# Nanobody design against a Spirosoma response regulator

Target, a response regulator from Spirosoma: MIDTPTPWIALLDDDEDDFMFWQYGFDNWAKTISLKWFVSAESFLGEAAKAANRPTAIVLDGVVPTDDQEAWLTTFLGHVCCQNIPVFMLSGQFNQEQQQRFLALGASGYLVKPTSFQELQDIILKVVDKQGPPVASL

Starting nanobody: EVQLVESGGGLVQAGESLRLSCAASGSLSNVYAMGWYRQPPGKQREGVAAIYFGDVPAYAESVKGRFAISKANAKNTVYLQMNSLRPEDTAVYYCKVTIGGRRYWGQGTQVTVSS

Predicted complex (target, then binder):
Amino acid sequence: MIDTPTPWIALLDDDEDDFMFWQYGFDNWAKTISLKWFVSAESFLGEAAKAANRPTAIVLDGVVPTDDQEAWLTTFLGHVCCQNIPVFMLSGQFNQEQQQRFLALGASGYLVKPTSFQELQDIILKVVDKQGPPVASL
Amino acid sequence: EVQLVESGGGLVQAGESLRLSCAASGSLSNVYAMGWYRQPPGKQREGVAAIYFGDVPAYAESVKGRFAISKANAKNTVYLQMNSLRPEDTAVYYCKVTIGGRRYWGQGTQVTVSS
Repeated sequence: MIDTPTPWIALLDDDEDDFMFWQYGFDNWAKTISLKWFVSAESFLGEAAKAANRPTAIVLDGVVPTDDQEAWLTTFLGHVCCQNIPVFMLSGQFNQEQQQRFLALGASGYLVKPTSFQELQDIILKVVDKQGPPVASL
Repeated sequence: EVQLVESGGGLVQAGESLRLSCAASGSLSNVYAMGWYRQPPGKQREGVAAIYFGDVPAYAESVKGRFAISKANAKNTVYLQMNSLRPEDTAVYYCKVTIGGRRYWGQGTQVTVSS
């Protein structure tokens, strides 16, 4: 029991401002879960291949070298690292057509970047409470 | 557009303090984050500290407890108080503002910490 690997959540985002804000949120509301930040899908896949445990969830915004969220969503859902791991899509603003496409592709949720401390809390608690690949409609 | 002017960089000895300022002008409604990045010699630019939504400060782990970010009242100016400076804090420090997904950068100010 003592050597159980720390649960972790992957944040794939090319903006370190987002990481610092999410880390602040994890420090306040998810202290037992490690937040790991990746600016590229390749670095995430490399870490997932080496890690003692799979991520509890993936939060996908933009990554270099490409910013094609649908392609990366599809790649992760089909990848051996990440089968049955919930993938939450993060968007700068709400877009209903985009939400419908992400959910149809198998995303577990569609999140809009928080505009307040309270919204950050709501998103973090939603992401850390997810188990398996549910269909989210909010 | 948004213009950012940094000031306060310089050469100091390890253990000393320095205070950077960044004055922002232009269209500054709905600021997501305003703060500081740094680029150490031969390394990539990294986040240092930012204020989110004009209120919530956050810090990179390497500077927690030593650096403090603050905002002047209703002015669009942020300050970075850097205490207990170490040689590894040597970098060009950049002010950054993020508004509606757009990112604005200052020209940078050199901070050099000698042992």

The site combines an acidic stretch (target D14 to D18), a hydrophobic helix face (M20, F21, Y24) and a neighbouring loop (K113 to S116). At the start, binder A33, Y37, Y52, K96 and T98 surround target D17. Numbering is sequential along each chain, not an antibody scheme. Every structure and binding outcome here is computed rather than measured.

1. Y32→V replaces a CDR1 tyrosine that hydrogen-bonds to target D18. Predicted affinity is compromised, and the starting design stays. The mutant cannot be placed reliably on the target, plausibly because valine lacks both the reach and the hydroxyl for that bond.

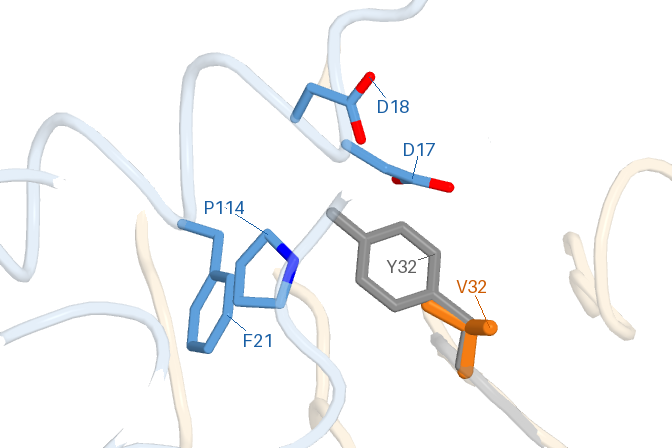
Y32→V overlaid on the earlier pose near target D17, D18, F21 and P114, with the old side chain gray, the new one orange and target residues blue. Here and below, any dashes link polar atoms that lie close in one sampled model; a bond that most other predictions lack is treated as absent in the text.

2. R103→K changes the CDR3 residue that forms a salt bridge with target D15. The modelled interaction gains strength over the starting design, and K103 is carried forward. Lysine makes the same bridge, so the contacts do not explain the gain.

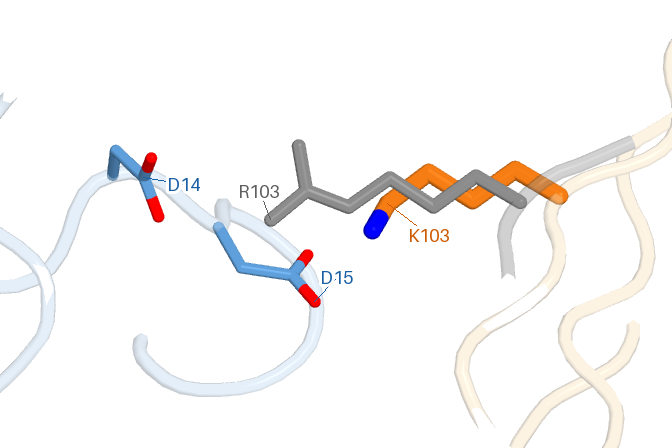
R103→K beside target D14 and D15.

3. P57→A/K96→H alters a CDR2 proline grazing target Y24 and a CDR3 lysine bridging to target D15 and D17. I'd call the pair a predicted winner, and both are kept. A57 remains peripheral, while H96 hydrogen-bonds to and rests against D17. Binder K103 gains a bridge to D17, which may offset the lost charge, but neither mutation can be credited alone.

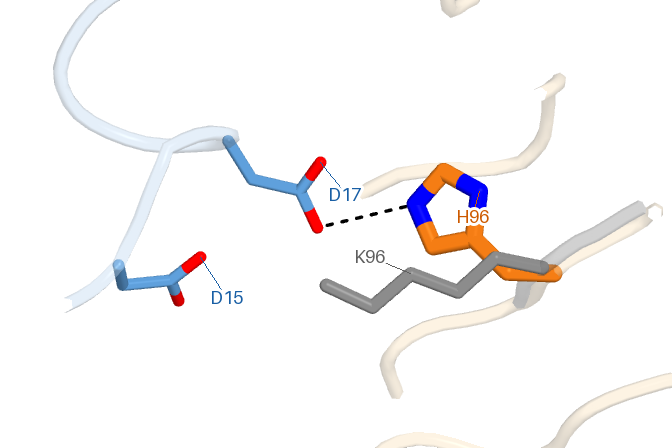
K96→H beside target D15 and D17.

4. Y59→K/K103→M changes a CDR2 tyrosine brushing target M20 and the lysine now bridging to target D15 and D17. Predicted affinity is severely compromised, and both are dropped. No reliable pose emerges. Removing another positive charge from beside the aspartates is a likely cause, though K59 may contribute.

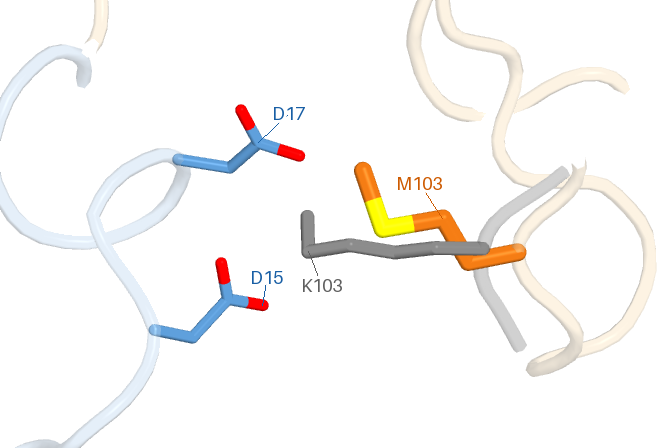
K103→M overlaid on the earlier pose near target D15 and D17.

5. A33→S/Y52→S/G100→D spans all three CDRs. A33 lies against target D17, Y52 bonds to the D17 backbone and contacts target F21, and G100 has no lasting contact. The computed interaction is much weaker than that of the best design so far, and the mutant is discarded. Its pose is uncertain, but an added carboxylate could be repelled by this acidic site.

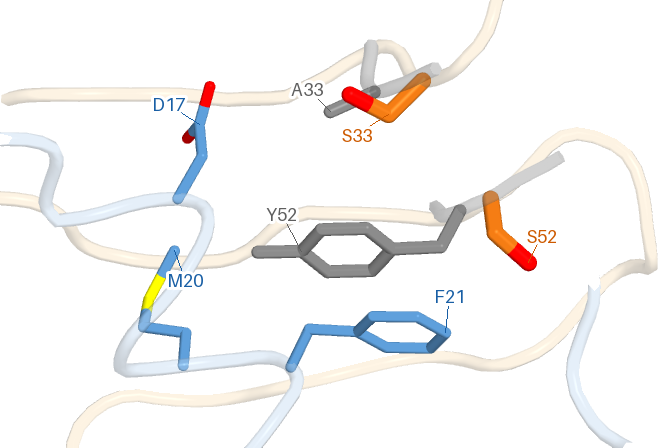
Y52→S/A33→S overlaid on the earlier pose near target D17, M20 and F21.

6. Y52→M/K103→H replaces the tyrosine against target D17 and F21 and the lysine paired with target D15 and D17. I'd call this a heavy loser for predicted binding, and it is set aside. There is no dependable pose to inspect. Methionine lacks the hydroxyl and histidine is mostly neutral, so both may give up polar contacts.

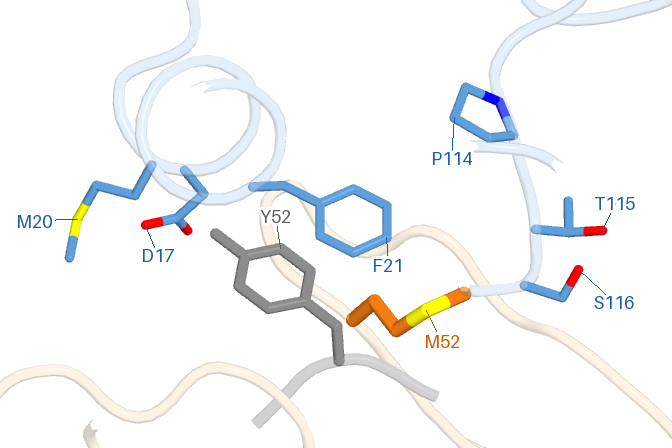
Y52→M among target D17, M20, F21 and P114 to S116.

7. A33→S/Y52→S/H96→K changes three residues that touch target D17, with Y52 also against target F21. Predicted affinity is improved, making this the best design so far. S33 hydrogen-bonds to D17, S52 to the target T115 backbone, and both touch F21. K96 again bridges to target D15 and D17. Binder Y32 gains contact with target F21, K113 and T115, while binder F53 leaves F21 and S116. The smaller residue at 52 probably lets the loops settle differently. The same serines appear in mutant 5, so the contrast points to restoring K96, avoiding D100, or both.

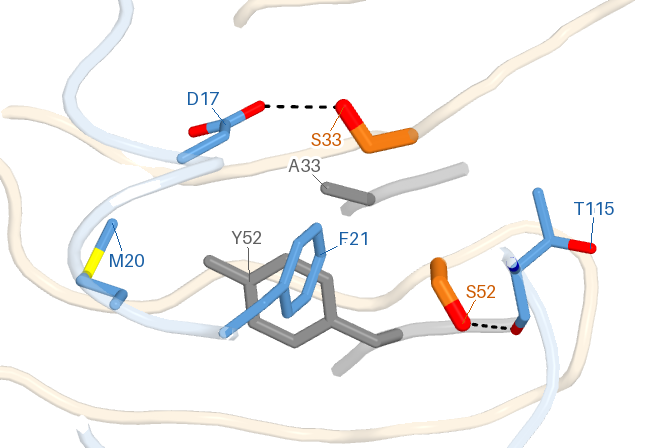
Y52→S/A33→S beside target D17, M20, F21 and T115.

8. D55→Y/Y59→F alters two CDR2 residues that only skim target T115 and M20, respectively. The modelled interaction loses much of its strength, and neither is kept. Y55 finds no stable partner and F59 stays marginal. Binder Y32 leaves target F21 and T115, and binder S52 loses its backbone bond, suggesting an indirect disturbance of the loops.

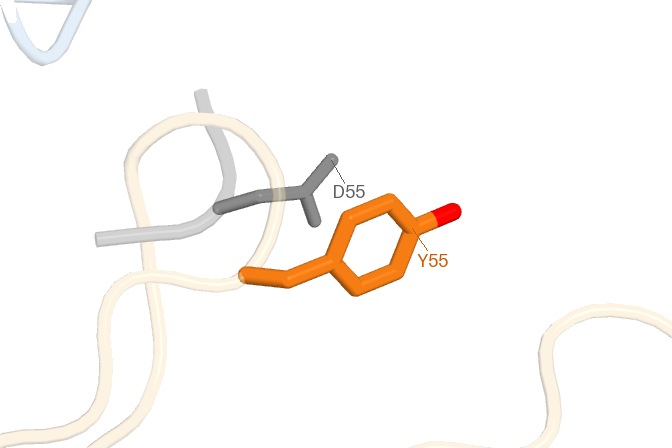
D55→Y, with no target residue close enough to draw.

9. S33→M/S52→F/K103→H replaces the serines bonded to target D17 and T115, plus the lysine that now bonds to the target D14 backbone and touches D15. I'd call the set a predicted loser by a wide margin, and it is dropped. M33 and F52 press against D17, with F52 also reaching target M20 and F21, while H103 hardly engages. The extra bulk seems a poor trade for the lost hydrogen bonds.

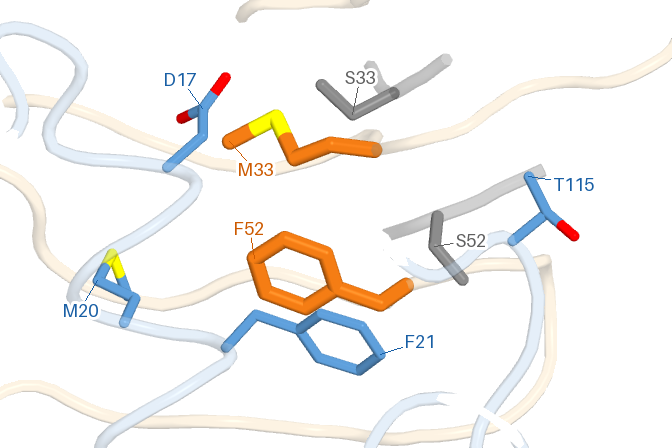
S52→F/S33→M beside target D17, M20, F21 and T115.

10. S52→T/K103→R varies the residues bonded to the backbones of target T115 and D14. Predicted affinity is essentially unaltered, and the best design so far stands. Both bonds survive, which probably explains the tolerance. R103 adds a salt bridge to D14 without evident net benefit.

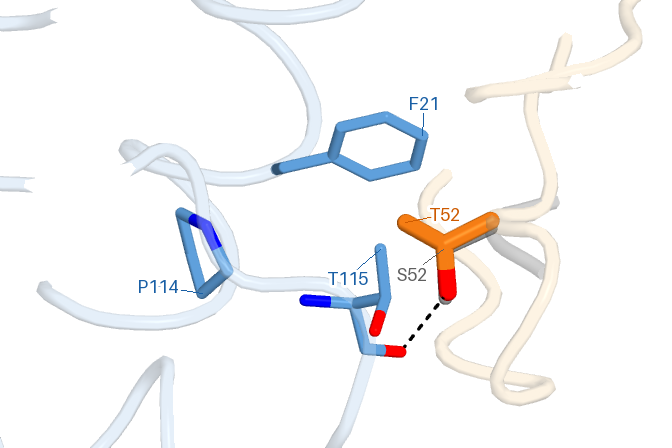
S52→T beside target F21, P114 and T115.

11. S33→T/A57→S changes the serine contacting target D17 and F21 and the alanine grazing target Y24. The computed interaction weakens sharply, and the pair is discarded. T33 keeps the D17 bond but loses F21, S57 stays peripheral, and binder Y32 leaves target F21 and T115. A branched residue may fit poorly at 33, although its effect is not isolated.

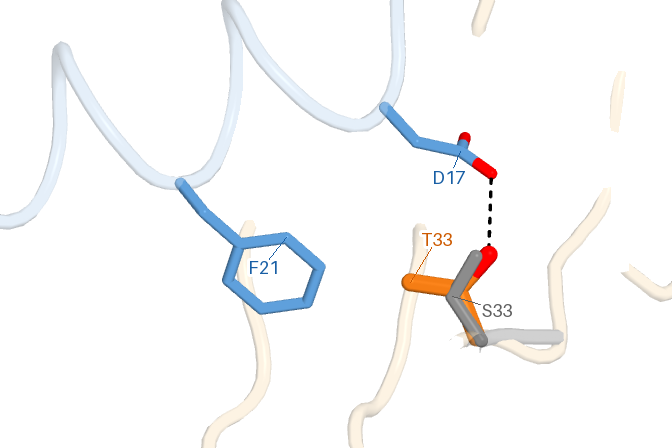
S33→T beside target D17 and F21.

12. F53→H swaps the CDR2 ring resting on target T115. I'd call it neutral for predicted binding, and F53 stays. Histidine makes the same contact, suggesting that this position tolerates some polarity.

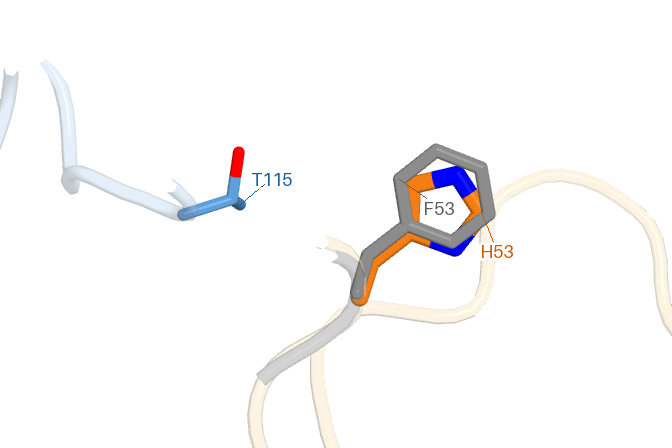
F53→H beside target T115.

13. Y32→I/S33→H/A50→L replaces the tyrosine spanning target D18, F21, K113 and T115, and two small residues against target D17 and F21. Predicted affinity is badly compromised, and none is kept. I32 disengages, while H33 and L50 both touch D17 and F21. Binder Y37 and S52 lose their bonds to the target backbone, perhaps because the larger residues prop the surfaces apart.

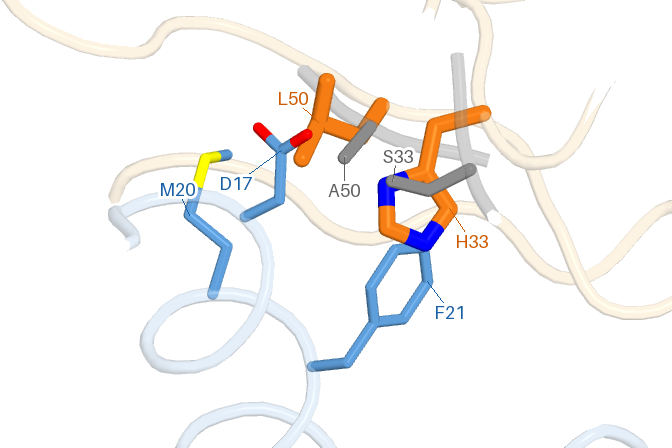
A50→L/S33→H beside target D17, M20 and F21.

14. Y32→S/S52→A changes that same tyrosine and the serine bonded to target T115. The modelled interaction loses strength against the best design so far, which stands. S32 makes no lasting contact, and A52 retains only target F21. The backbone bond from binder G54 to T115 also goes. Binder F53 picks up contacts, apparently too little to compensate.

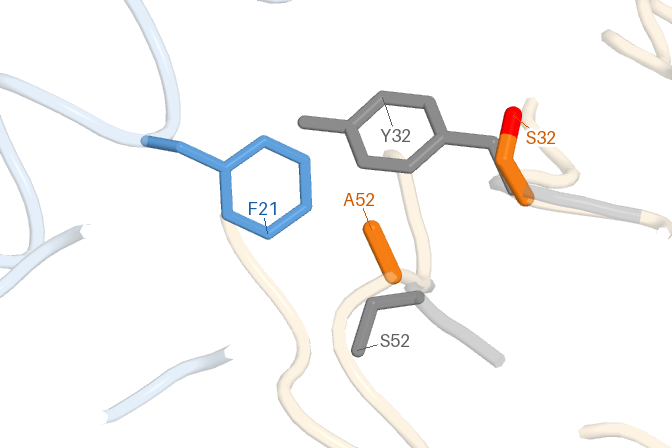
Y32→S/S52→A near target F21, with the old binder overlaid on the new pose.

15. F53→I puts an aliphatic side chain in place of the ring on target T115. I'd expect it to be neutral for binding, going by the prediction, and it is not adopted. Isoleucine still meets T115, so an aromatic ring appears unnecessary.

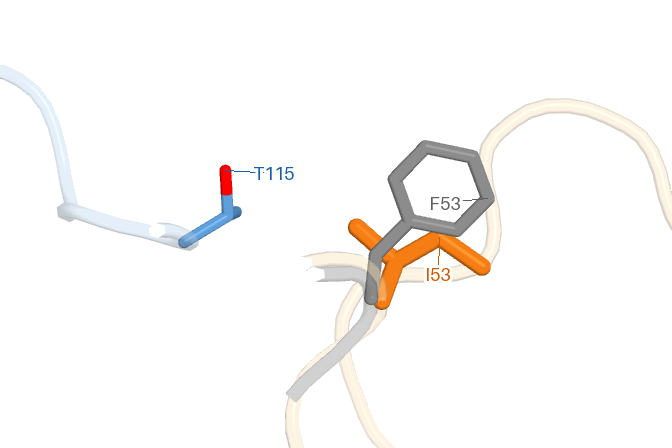
F53→I beside target T115.

16. Y32→H/A57→I/T98→L alters the tyrosine bonded to target D18, the alanine near target Y24 and a CDR3 threonine skimming target D15 and D17. Predicted affinity is greatly compromised, and the mutant is dropped. H32 holds only target T115, I57 remains marginal, and L98 has no steady partner. Losing tyrosine's reach is a plausible cause, in line with the other replacements at 32.

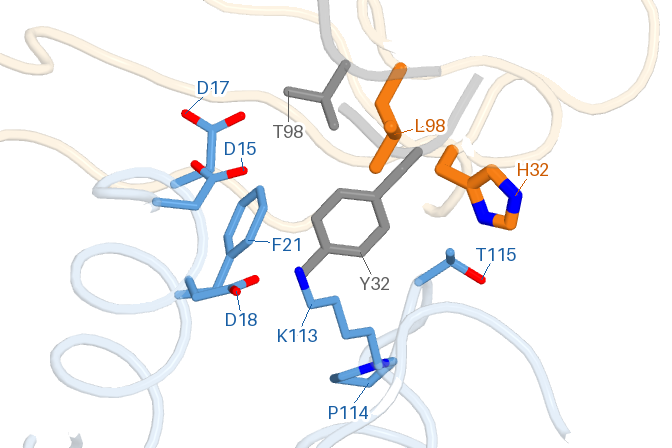
Y32→H/T98→L among target D15, D17, D18, F21 and K113 to T115.

17. S52→D/Y59→P replaces the serine bonded to target T115 and the tyrosine brushing target M20. The computed interaction loses a great deal of strength, and neither is kept. D52 touches only target F21, P59 disengages, and the T115 bonds from binder positions 52 and 54 disappear. A carboxylate probably suits the F21 ring poorly, and proline may distort the backbone.

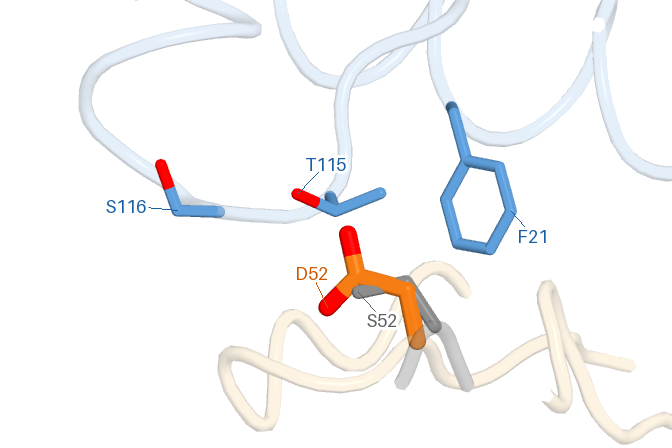
S52→D beside target F21, T115 and S116.

The overall best is mutant 7, which carries A33→S/Y52→S/P57→A/R103→K relative to the start. It is predicted to bind far better than the starting nanobody, with a confidently modelled interface.

Final sequence: EVQLVESGGGLVQAGESLRLSCAASGSLSNVYSMGWYRQPPGKQREGVAAISFGDVAAYAESVKGRFAISKANAKNTVYLQMNSLRPEDTAVYYCKVTIGGRKYWGQGTQVTVSS

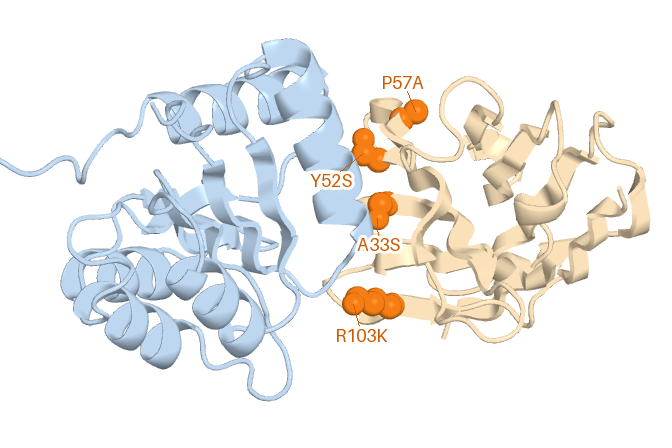
The final complex, with the target pale blue, the binder pale orange and side chains that differ from the start as orange spheres.

At the target's acidic stretch, the predictions favor positive charge and hydrogen-bond donors. Binder K96 pairs with D15 and D17, binder S33 bonds to D17, and lysine or arginine at 103 reaches D14. Framework Y37, G47 and K64 engage target D17, E16 and D27, respectively, but remain untested.

Around target F21 and T115, they favor tyrosine at binder 32, small residues at 33 and 50, and serine or threonine at 52, whose bond to the T115 backbone accompanies that of binder G54. Position 53 accepts phenylalanine, histidine or isoleucine.

The predictions argue against replacing binder Y32. With less certainty, because those mutations come in combinations, they also disfavor bulk at 33 or 50, acids at 52 or 100, a neutral residue at 103, and changes at 55 or 59, even though those two scarcely contact the target.